# Editing a minibinder against a KfrA N-terminal domain protein

The target was a KfrA N-terminal DNA-binding domain-containing protein from Methylobacteriaceae, possibly just one domain of it.

Target sequence: MSFDFPKPIREAKVDLSGLTEAQILIRRGVISLGERAFGPRWQSFFATALSEVAGRRITQAQVSQWISGSRPVPDALFEPTRRLAIRAAEDLERRAAEIRMEWAPAAPEEDKADLATLA

Starting minibinder, 82 residues: PRLTPRSRRQLEELRERAERLRRQRGGRMSPDALRRFDRVIEELLRTAERERARVSGNQAEVDALVAGFAAMINFAARVLAQ

Folding the sequences together gives this model.
């Protein structure tokens, strides 16, 4: 039996009492970044991308621990997270440009040039 | 102690960054947000100093550490100034 996805279930699995204010704020930042860059099921993709940037293995389980509040985001990953954020922003801009190029109206001169070279 | 002169200056620059951001963005923070900002900054600077001492023999790690804390200071100022 599936439930409507109520917020209380997610809140009950998160316990931030072991985190400092800075750690809580950084946690919010990682969640926002992950969701914006990779969508609602972002944790596995985030772990893979962060591993590439940091040059070491970061698992989805570790990301899950940060989000649940059982472990803070490690200080050593602050700079890699910043680099990931910039790369994610660049990738989003590139993907937006690609979508625009594929669906924008054809330029009249381009269509006429192609027709002129066809027999 | 264990801090090199370069690393000590880098930690001082983090403090100066936090102070600049407080002046620049503090007016857009509620009184509660400003108190949270001050507590967050104090913690970030304390943590940076502690972690810097642990990696003092590796300047590349120190540079990356400092860049990471600077990024978190910027992020804190941006989020709390909403």
């Amino acid at each position: 039996m599936s439930f409507d996805f109520p917020k209380p279930i997610r809140e009950a699995k998160v316990d931030l009492s072991g985190l400092t204010e800075a750690q809580i704020l950084i946690r919010r930042g990682v969640i926002s970044l992950g969701e914006r860059a990779f969508g609602p099921r972002w944790q596995s993709f985030f772990a893979t991308a962060l591993s590439e940037v940091a040059g070491r293995r970061i698992t989805q389980a570790q990301v899950s621990q940060w989000i649940s509040g059982s472990r803070p985001v490690p200080d050593a990953l602050f700079e890699p997270t910043r680099r990931l954020a910039i790369r994610a922003a660049e990738d989003l801009e590139r993907r937006a440009a690609e979508i625009r190029m594929e669906w924008a109206p054809a330029a009249p001169e381009e269509d006429k040039a192609d027709l002129a070279t066809l027999a | 102690p264990r801090l090199t002169p370069r690393s000590r200056r880098q930690l001082e620059e983090l403090r100066e960054r936090a102070e600049r951001l407080r002046r620049q963005r503090g007016g857009r923070m509620s009184p509660d947000a400003l108190r949270r900002f001050d507590r967050v900054i104090e913690e970030l600077l304390r943590t940076a100093e502690r972690e810097r001492a642990r990696v003092s023999g590796n300047q590349a790690e120190v540079d990356a550490l400092v860049a990471g804390f600077a990024a978190m200071i910027n992020f804190a100022a941006r989020v709390l100034a909403q």

The site on the target comprised loop residue T20 and two helical stretches, E21 to G29 and D75 to R82. The binder faced it with helices 2 and 3. Below, target residues are always labelled as such, and all others are the binder's. Every structure and binding outcome here was computed, and none was measured.

## Round 1

Once A67H/A76Y was in the sequence, predicted affinity was far lower. A67 had rested against target E79, and A76 had grazed target L25. The variant could not be placed reliably, so crowding by the two rings is only a guess. The starting design stayed.

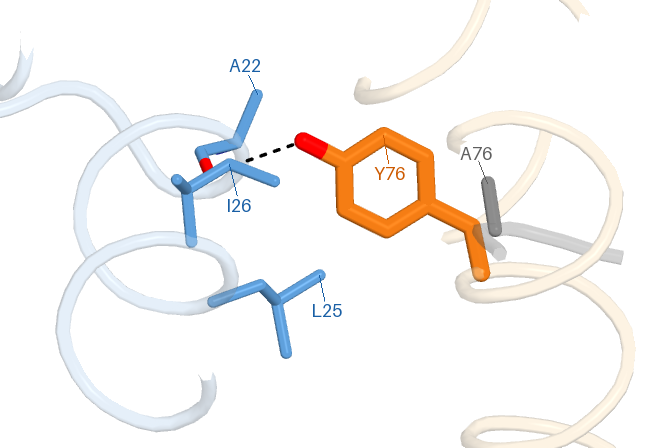
A76Y near target A22, L25 and I26, with the old side chain gray, the new one orange and target residues blue. Here and below, any dashes link polar atoms that lie close in one sampled model; the discussion ignores those that don't recur across predictions.

## Round 2

Judged against the starting design, the G68S/L80F variant's predicted hold was looser. Serine sat closer than glycine had to target F78 and E79 and reached target R82, while F80 only brushed target L25, as leucine had. F69 lost target D75 and A71 lost target R82, perhaps outweighing the gains. The pair was dropped.

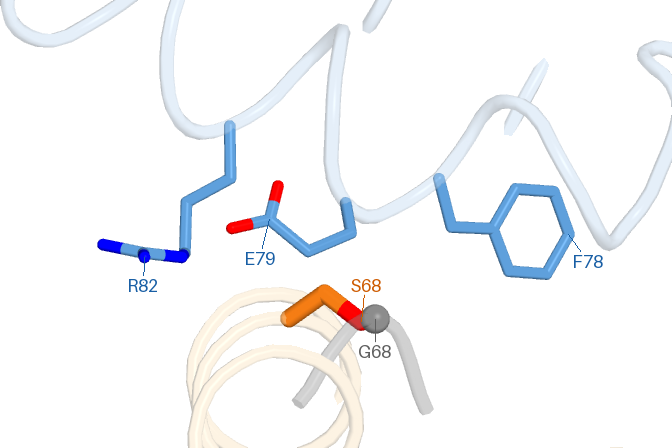
G68S with target F78, E79 and R82.

## Round 3

For R36E/E43N/A64H/A76R, the computed binding verdict was strongly unfavorable. No dependable complex emerged. E43 had hydrogen-bonded to target T20 and the backbone of target A22, which shorter asparagine may not reach, but any of the edits could have contributed.

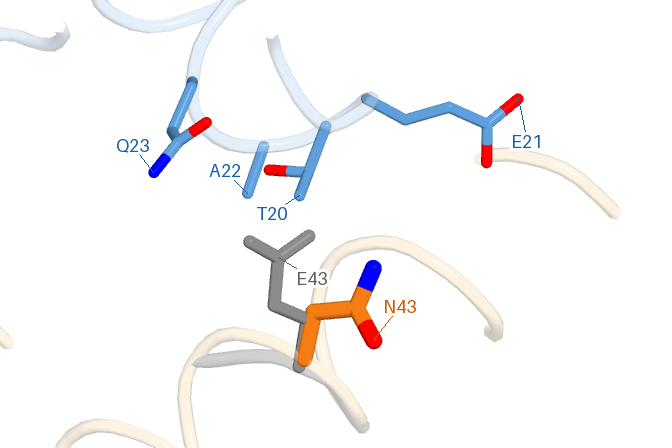
E43N overlaid on the earlier pose, beside target T20 to Q23.

## Round 4

The sequence containing R36Y/R39S/M72P/F75L was predicted to bind more loosely. Y36 replaced a like-charge approach to target R28 with a hydrogen bond to the backbone of target E21. However, S39 reduced a salt bridge with that glutamate to a hydrogen bond. P72 and L75 kept their predecessors' partners, though proline tends to strain a helix. Nothing was kept.

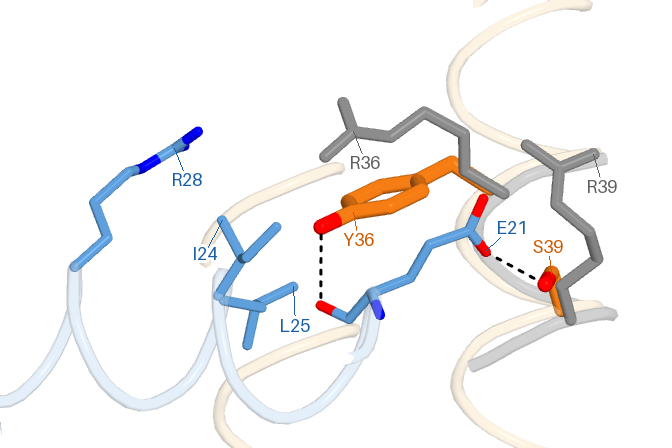
R36Y/R39S with target E21, L25 and R28.

## Round 5

With R36Y/E51P/A67D/F69M, the modelled hold loosened sharply. Y36 again bonded to the backbone of target E21. P51 and M69 both lost touch with target D75, and D67 only skimmed target E79 and R82. A proline within helix 2 was a plausible culprit, though it was not tested alone.

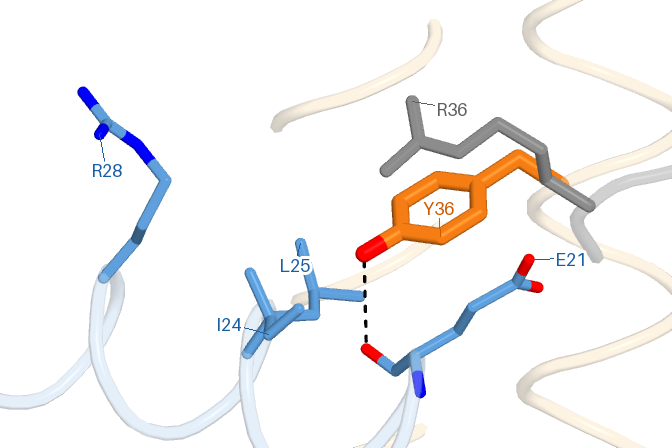
R36Y with target E21, L25 and R28.

## Round 6

The R39Y/V40M/A71I/L80M variant, set against the starting design, was a far weaker binder in the prediction. Its placement was uncertain. Tyrosine removed the charge that had paired with target E21, and methionine added length where V40 had fitted against target E21 and A22. Either might have hurt.

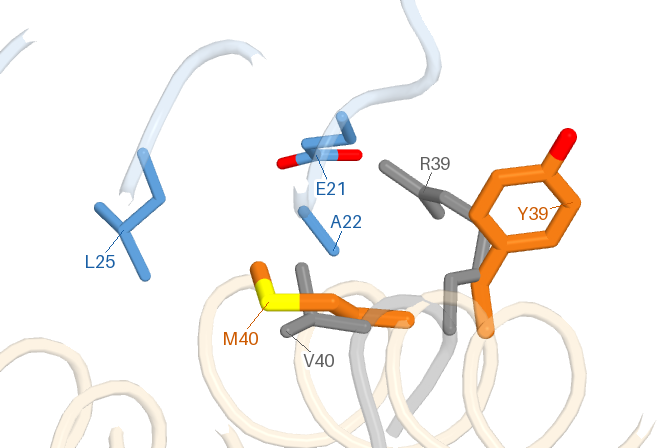
V40M/R39Y near target E21, A22 and L25.

## Round 7

Once R17E/Q24E/V55N/L80F was in place, predicted affinity was higher, making this the best design so far. F80 now lay against target L25, which leucine had only grazed, and V79 joined it. The other edited positions made no lasting contact with the target. Better burial of that exposed leucine may have helped, but L80F had not achieved it in round 2, so the accompanying edits probably mattered.

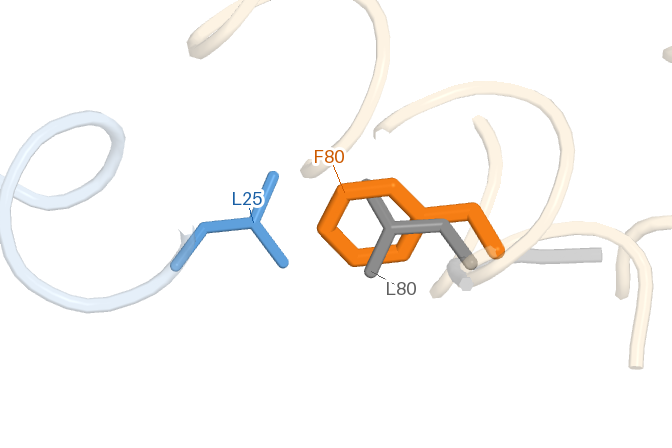
L80F beside target L25.

## Round 8

Judged against the best design so far, the R35E/V66I/G68S/R78V variant's predicted hold was firmer, and all four edits were carried forward. Where glycine had only skimmed the surface, S68 hydrogen-bonded to the backbone of target D75, A76 and E79. L65 gained target A76, A71 moved from target R82 to target F78, and M72 reached target D75.

A small hydroxyl suits a close approach to backbone. Yet the same serine made no such bonds in round 2, so the surrounding sequence may have positioned it, although E35, I66 and V78 had no stable target contacts themselves.

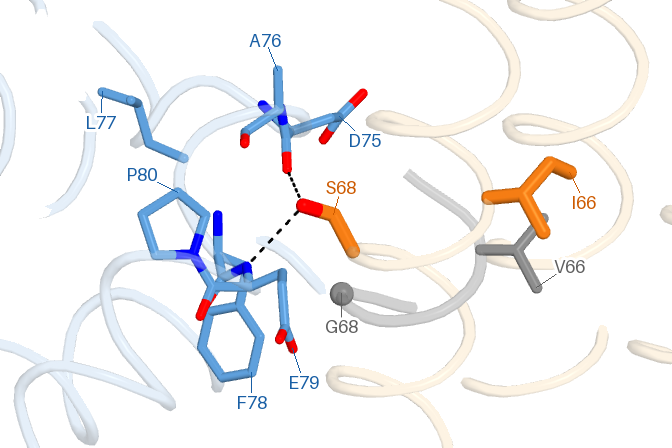
G68S/V66I with target D75 to P80.

## Round 9

For E61N/L65Y/A71G/F75M, the computed verdict was strongly unfavorable. Y65 bonded to the backbone of target A76, but S68 lost its bonds to target D75 and A76. G71 and M75 both let go of target F78. The new bond apparently could not make up for those losses and the thinner nonpolar cover.

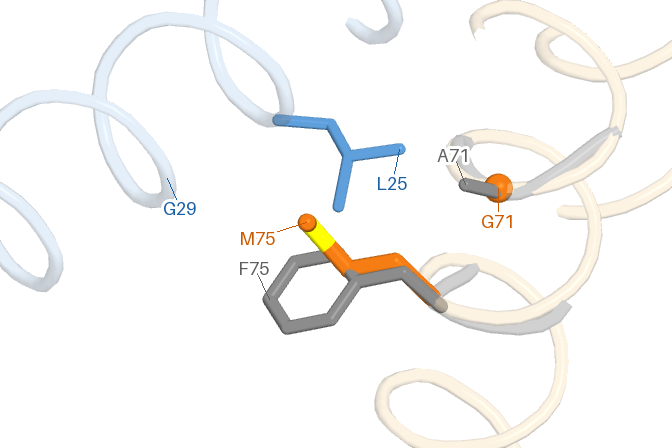
F75M/A71G near target L25 and G29, with the old binder overlaid on the new pose.

## Round 10

The sequence containing R36N/E43N/V79N/F80W was predicted to bind far more loosely. N43 kept none of glutamate's contacts with target T20 and A22, while V40 lost target E21 and L44 lost target A22. N79 and W80 still met target L25, so the likelier problem was helix 2 losing its anchor.

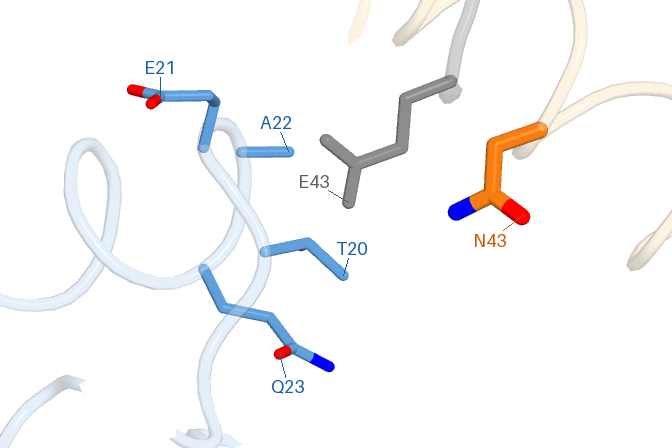
E43N beside target T20 to Q23.

## Round 11

With E43M/M72F/A76V/V79M, the modelled hold loosened greatly, and no trustworthy arrangement was found. Methionine could not reproduce E43's hydrogen bonds. A rigid ring may also have fitted poorly where flexible M72 had lain among target I26, D75 and F78.

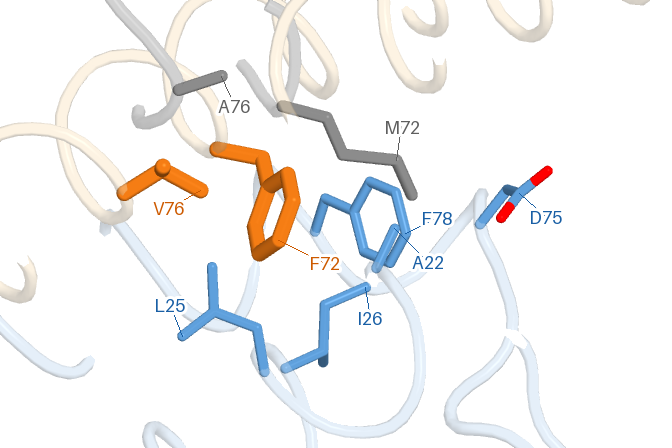
M72F/A76V near target L25, I26, D75 and F78.

## Round 12

The R52L/A67D variant, set against the best design so far, was a stronger predicted binder and took its place. D67 rested against target E79 as alanine had, and position 52 remained out of steady contact. The contacts did not explain the gain, particularly with an acid beside an acid. A67D had also been part of the much weaker round 5 variant.

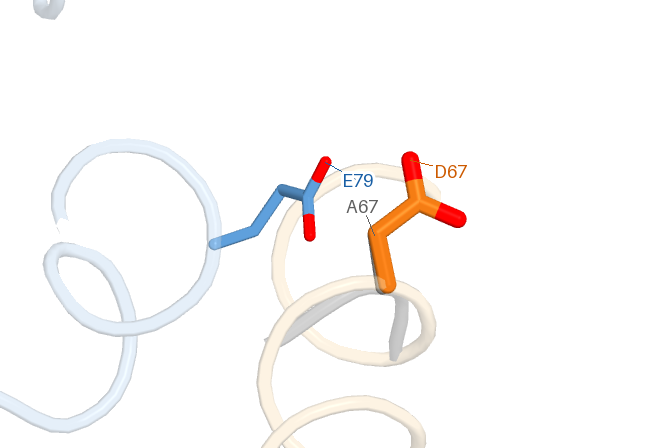
A67D beside target E79.

## Round 13

Once R39Q/A71T/F75M/A76P was introduced, predicted affinity was far lower. The modelling gave no reliable complex. Possible causes included losing the salt bridge to target E21, altering the A71 and F75 side chains that had covered target F78, and putting proline into helix 3.

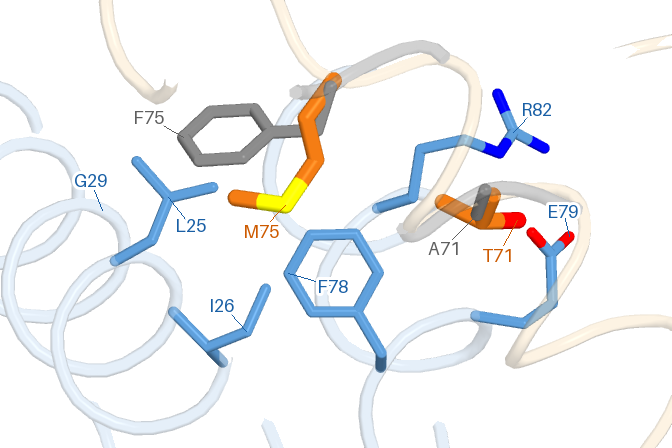
F75M/A71T overlaid on the earlier pose, near target L25, G29 and F78.

## Round 14

Judged against the best design so far, the E43V/E61D/D67T/F80L variant's predicted hold was much looser. Its position on the target was unresolved. Valine offered no side-chain hydrogen bond to target T20, and F80L removed the ring that had settled against target L25.

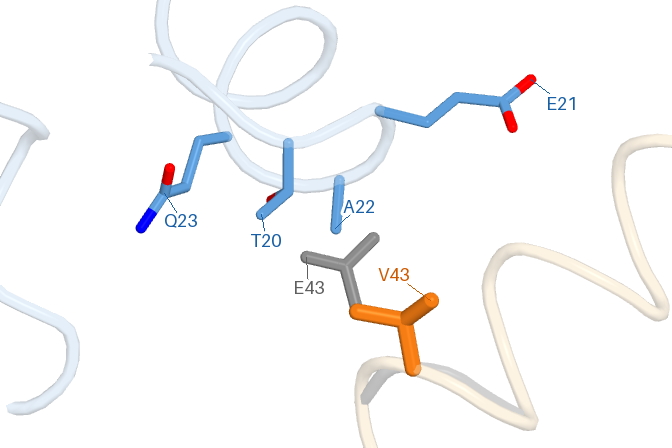
E43V overlaid on the earlier pose, beside target T20 to Q23.

## Round 15

For M72I/A76F, the computed verdict was strongly unfavorable. F76 reached target A22, L25 and I26, far more than alanine had touched. But F75 lost target L25 and G29, L44 lost target A22, and I72 no longer reached target D75. The new ring seemed to displace its neighbors, though M72I may have shared the blame.

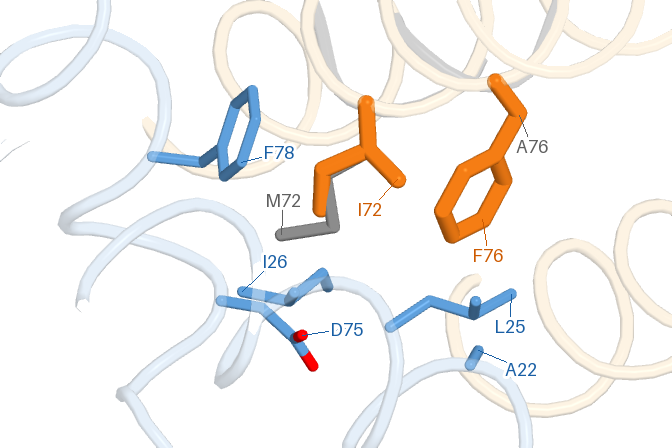
M72I/A76F with target A22, L25, I26, D75 and F78.

## Round 16

The sequence containing R39E/L65F/S68N/A76V was predicted to bind far more loosely. It yielded no credible placement. R39E put a negative charge opposite target E21, and asparagine may have been too large for serine's spot against the backbone of target D75, A76 and E79.

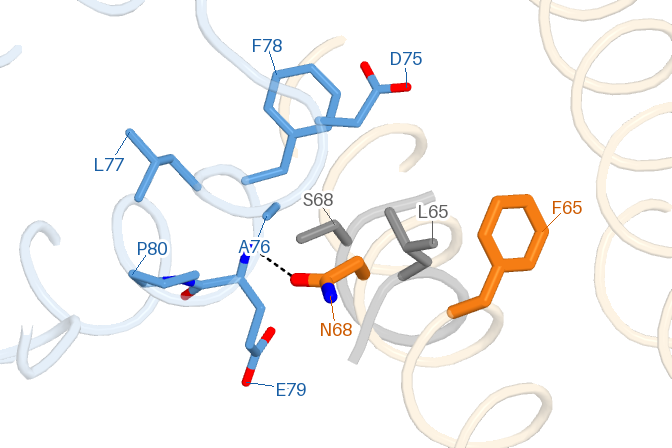
S68N/L65F near target D75 to P80.

## Round 17

With P31E/E51L/N55V/D67A, the modelled hold loosened sharply. L51 replaced a like-charge pairing with direct contact to target D75, which looked helpful on paper. But the binder shifted: A67 met target R82 instead of target E79, L65 left target A76, and S68 lost its bonds to target D75 and A76. Which edit drove the shift was unclear.

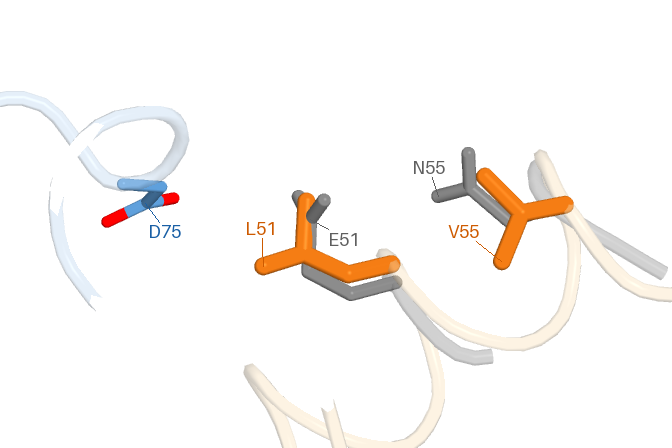
E51L/N55V near target D75, with the old binder overlaid on the new pose.

## What this target wants from a binder

The best design overall came from round 12 and combined the edits of rounds 7, 8 and 12. It had a confidently modelled interface and was predicted to bind far better than the start.

Final sequence: PRLTPRSRRQLEELREEAERLRRERGGRMSPDALERFDRVIEELLRTAERELARNSGNQAEVDALIDSFAAMINFAAVVFAQ

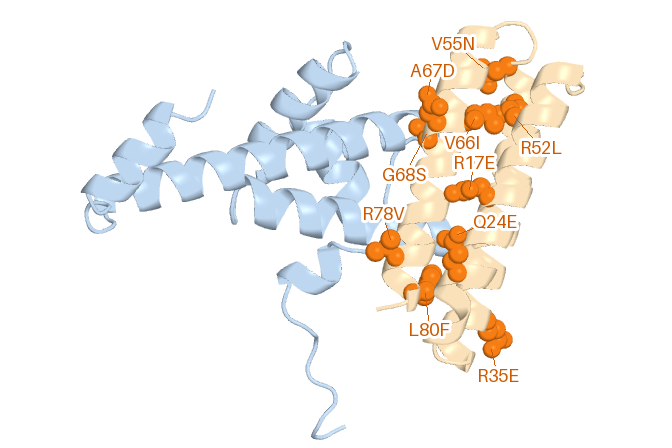
The final complex, with the target pale blue, the binder pale orange and side chains that differ from the start as orange spheres.

On helix 2, the predictions favored a polar anchor: glutamate at 43 bonding to target T20 and A22, and arginine at 39 pairing with target E21, joined in the final model by R36. Nonpolar V40 and L44 covered target A22.

On helix 3, they favored nonpolar cover for target L25, I26, G29 and F78, supplied by small A71, flexible M72, aromatic F75 and F80, and V79. A small hydroxyl at 68 bonded to the target backbone, with L65 alongside, though only in some sequence contexts.

The predictions argued against replacing E43 or R39, enlarging the binder's A76, or putting proline inside these helices. Like charges near target D75 and E79 were tolerated, and a new contact was a poor trade when established ones disappeared. Every round changed several residues, so these preferences remain inferences from combinations.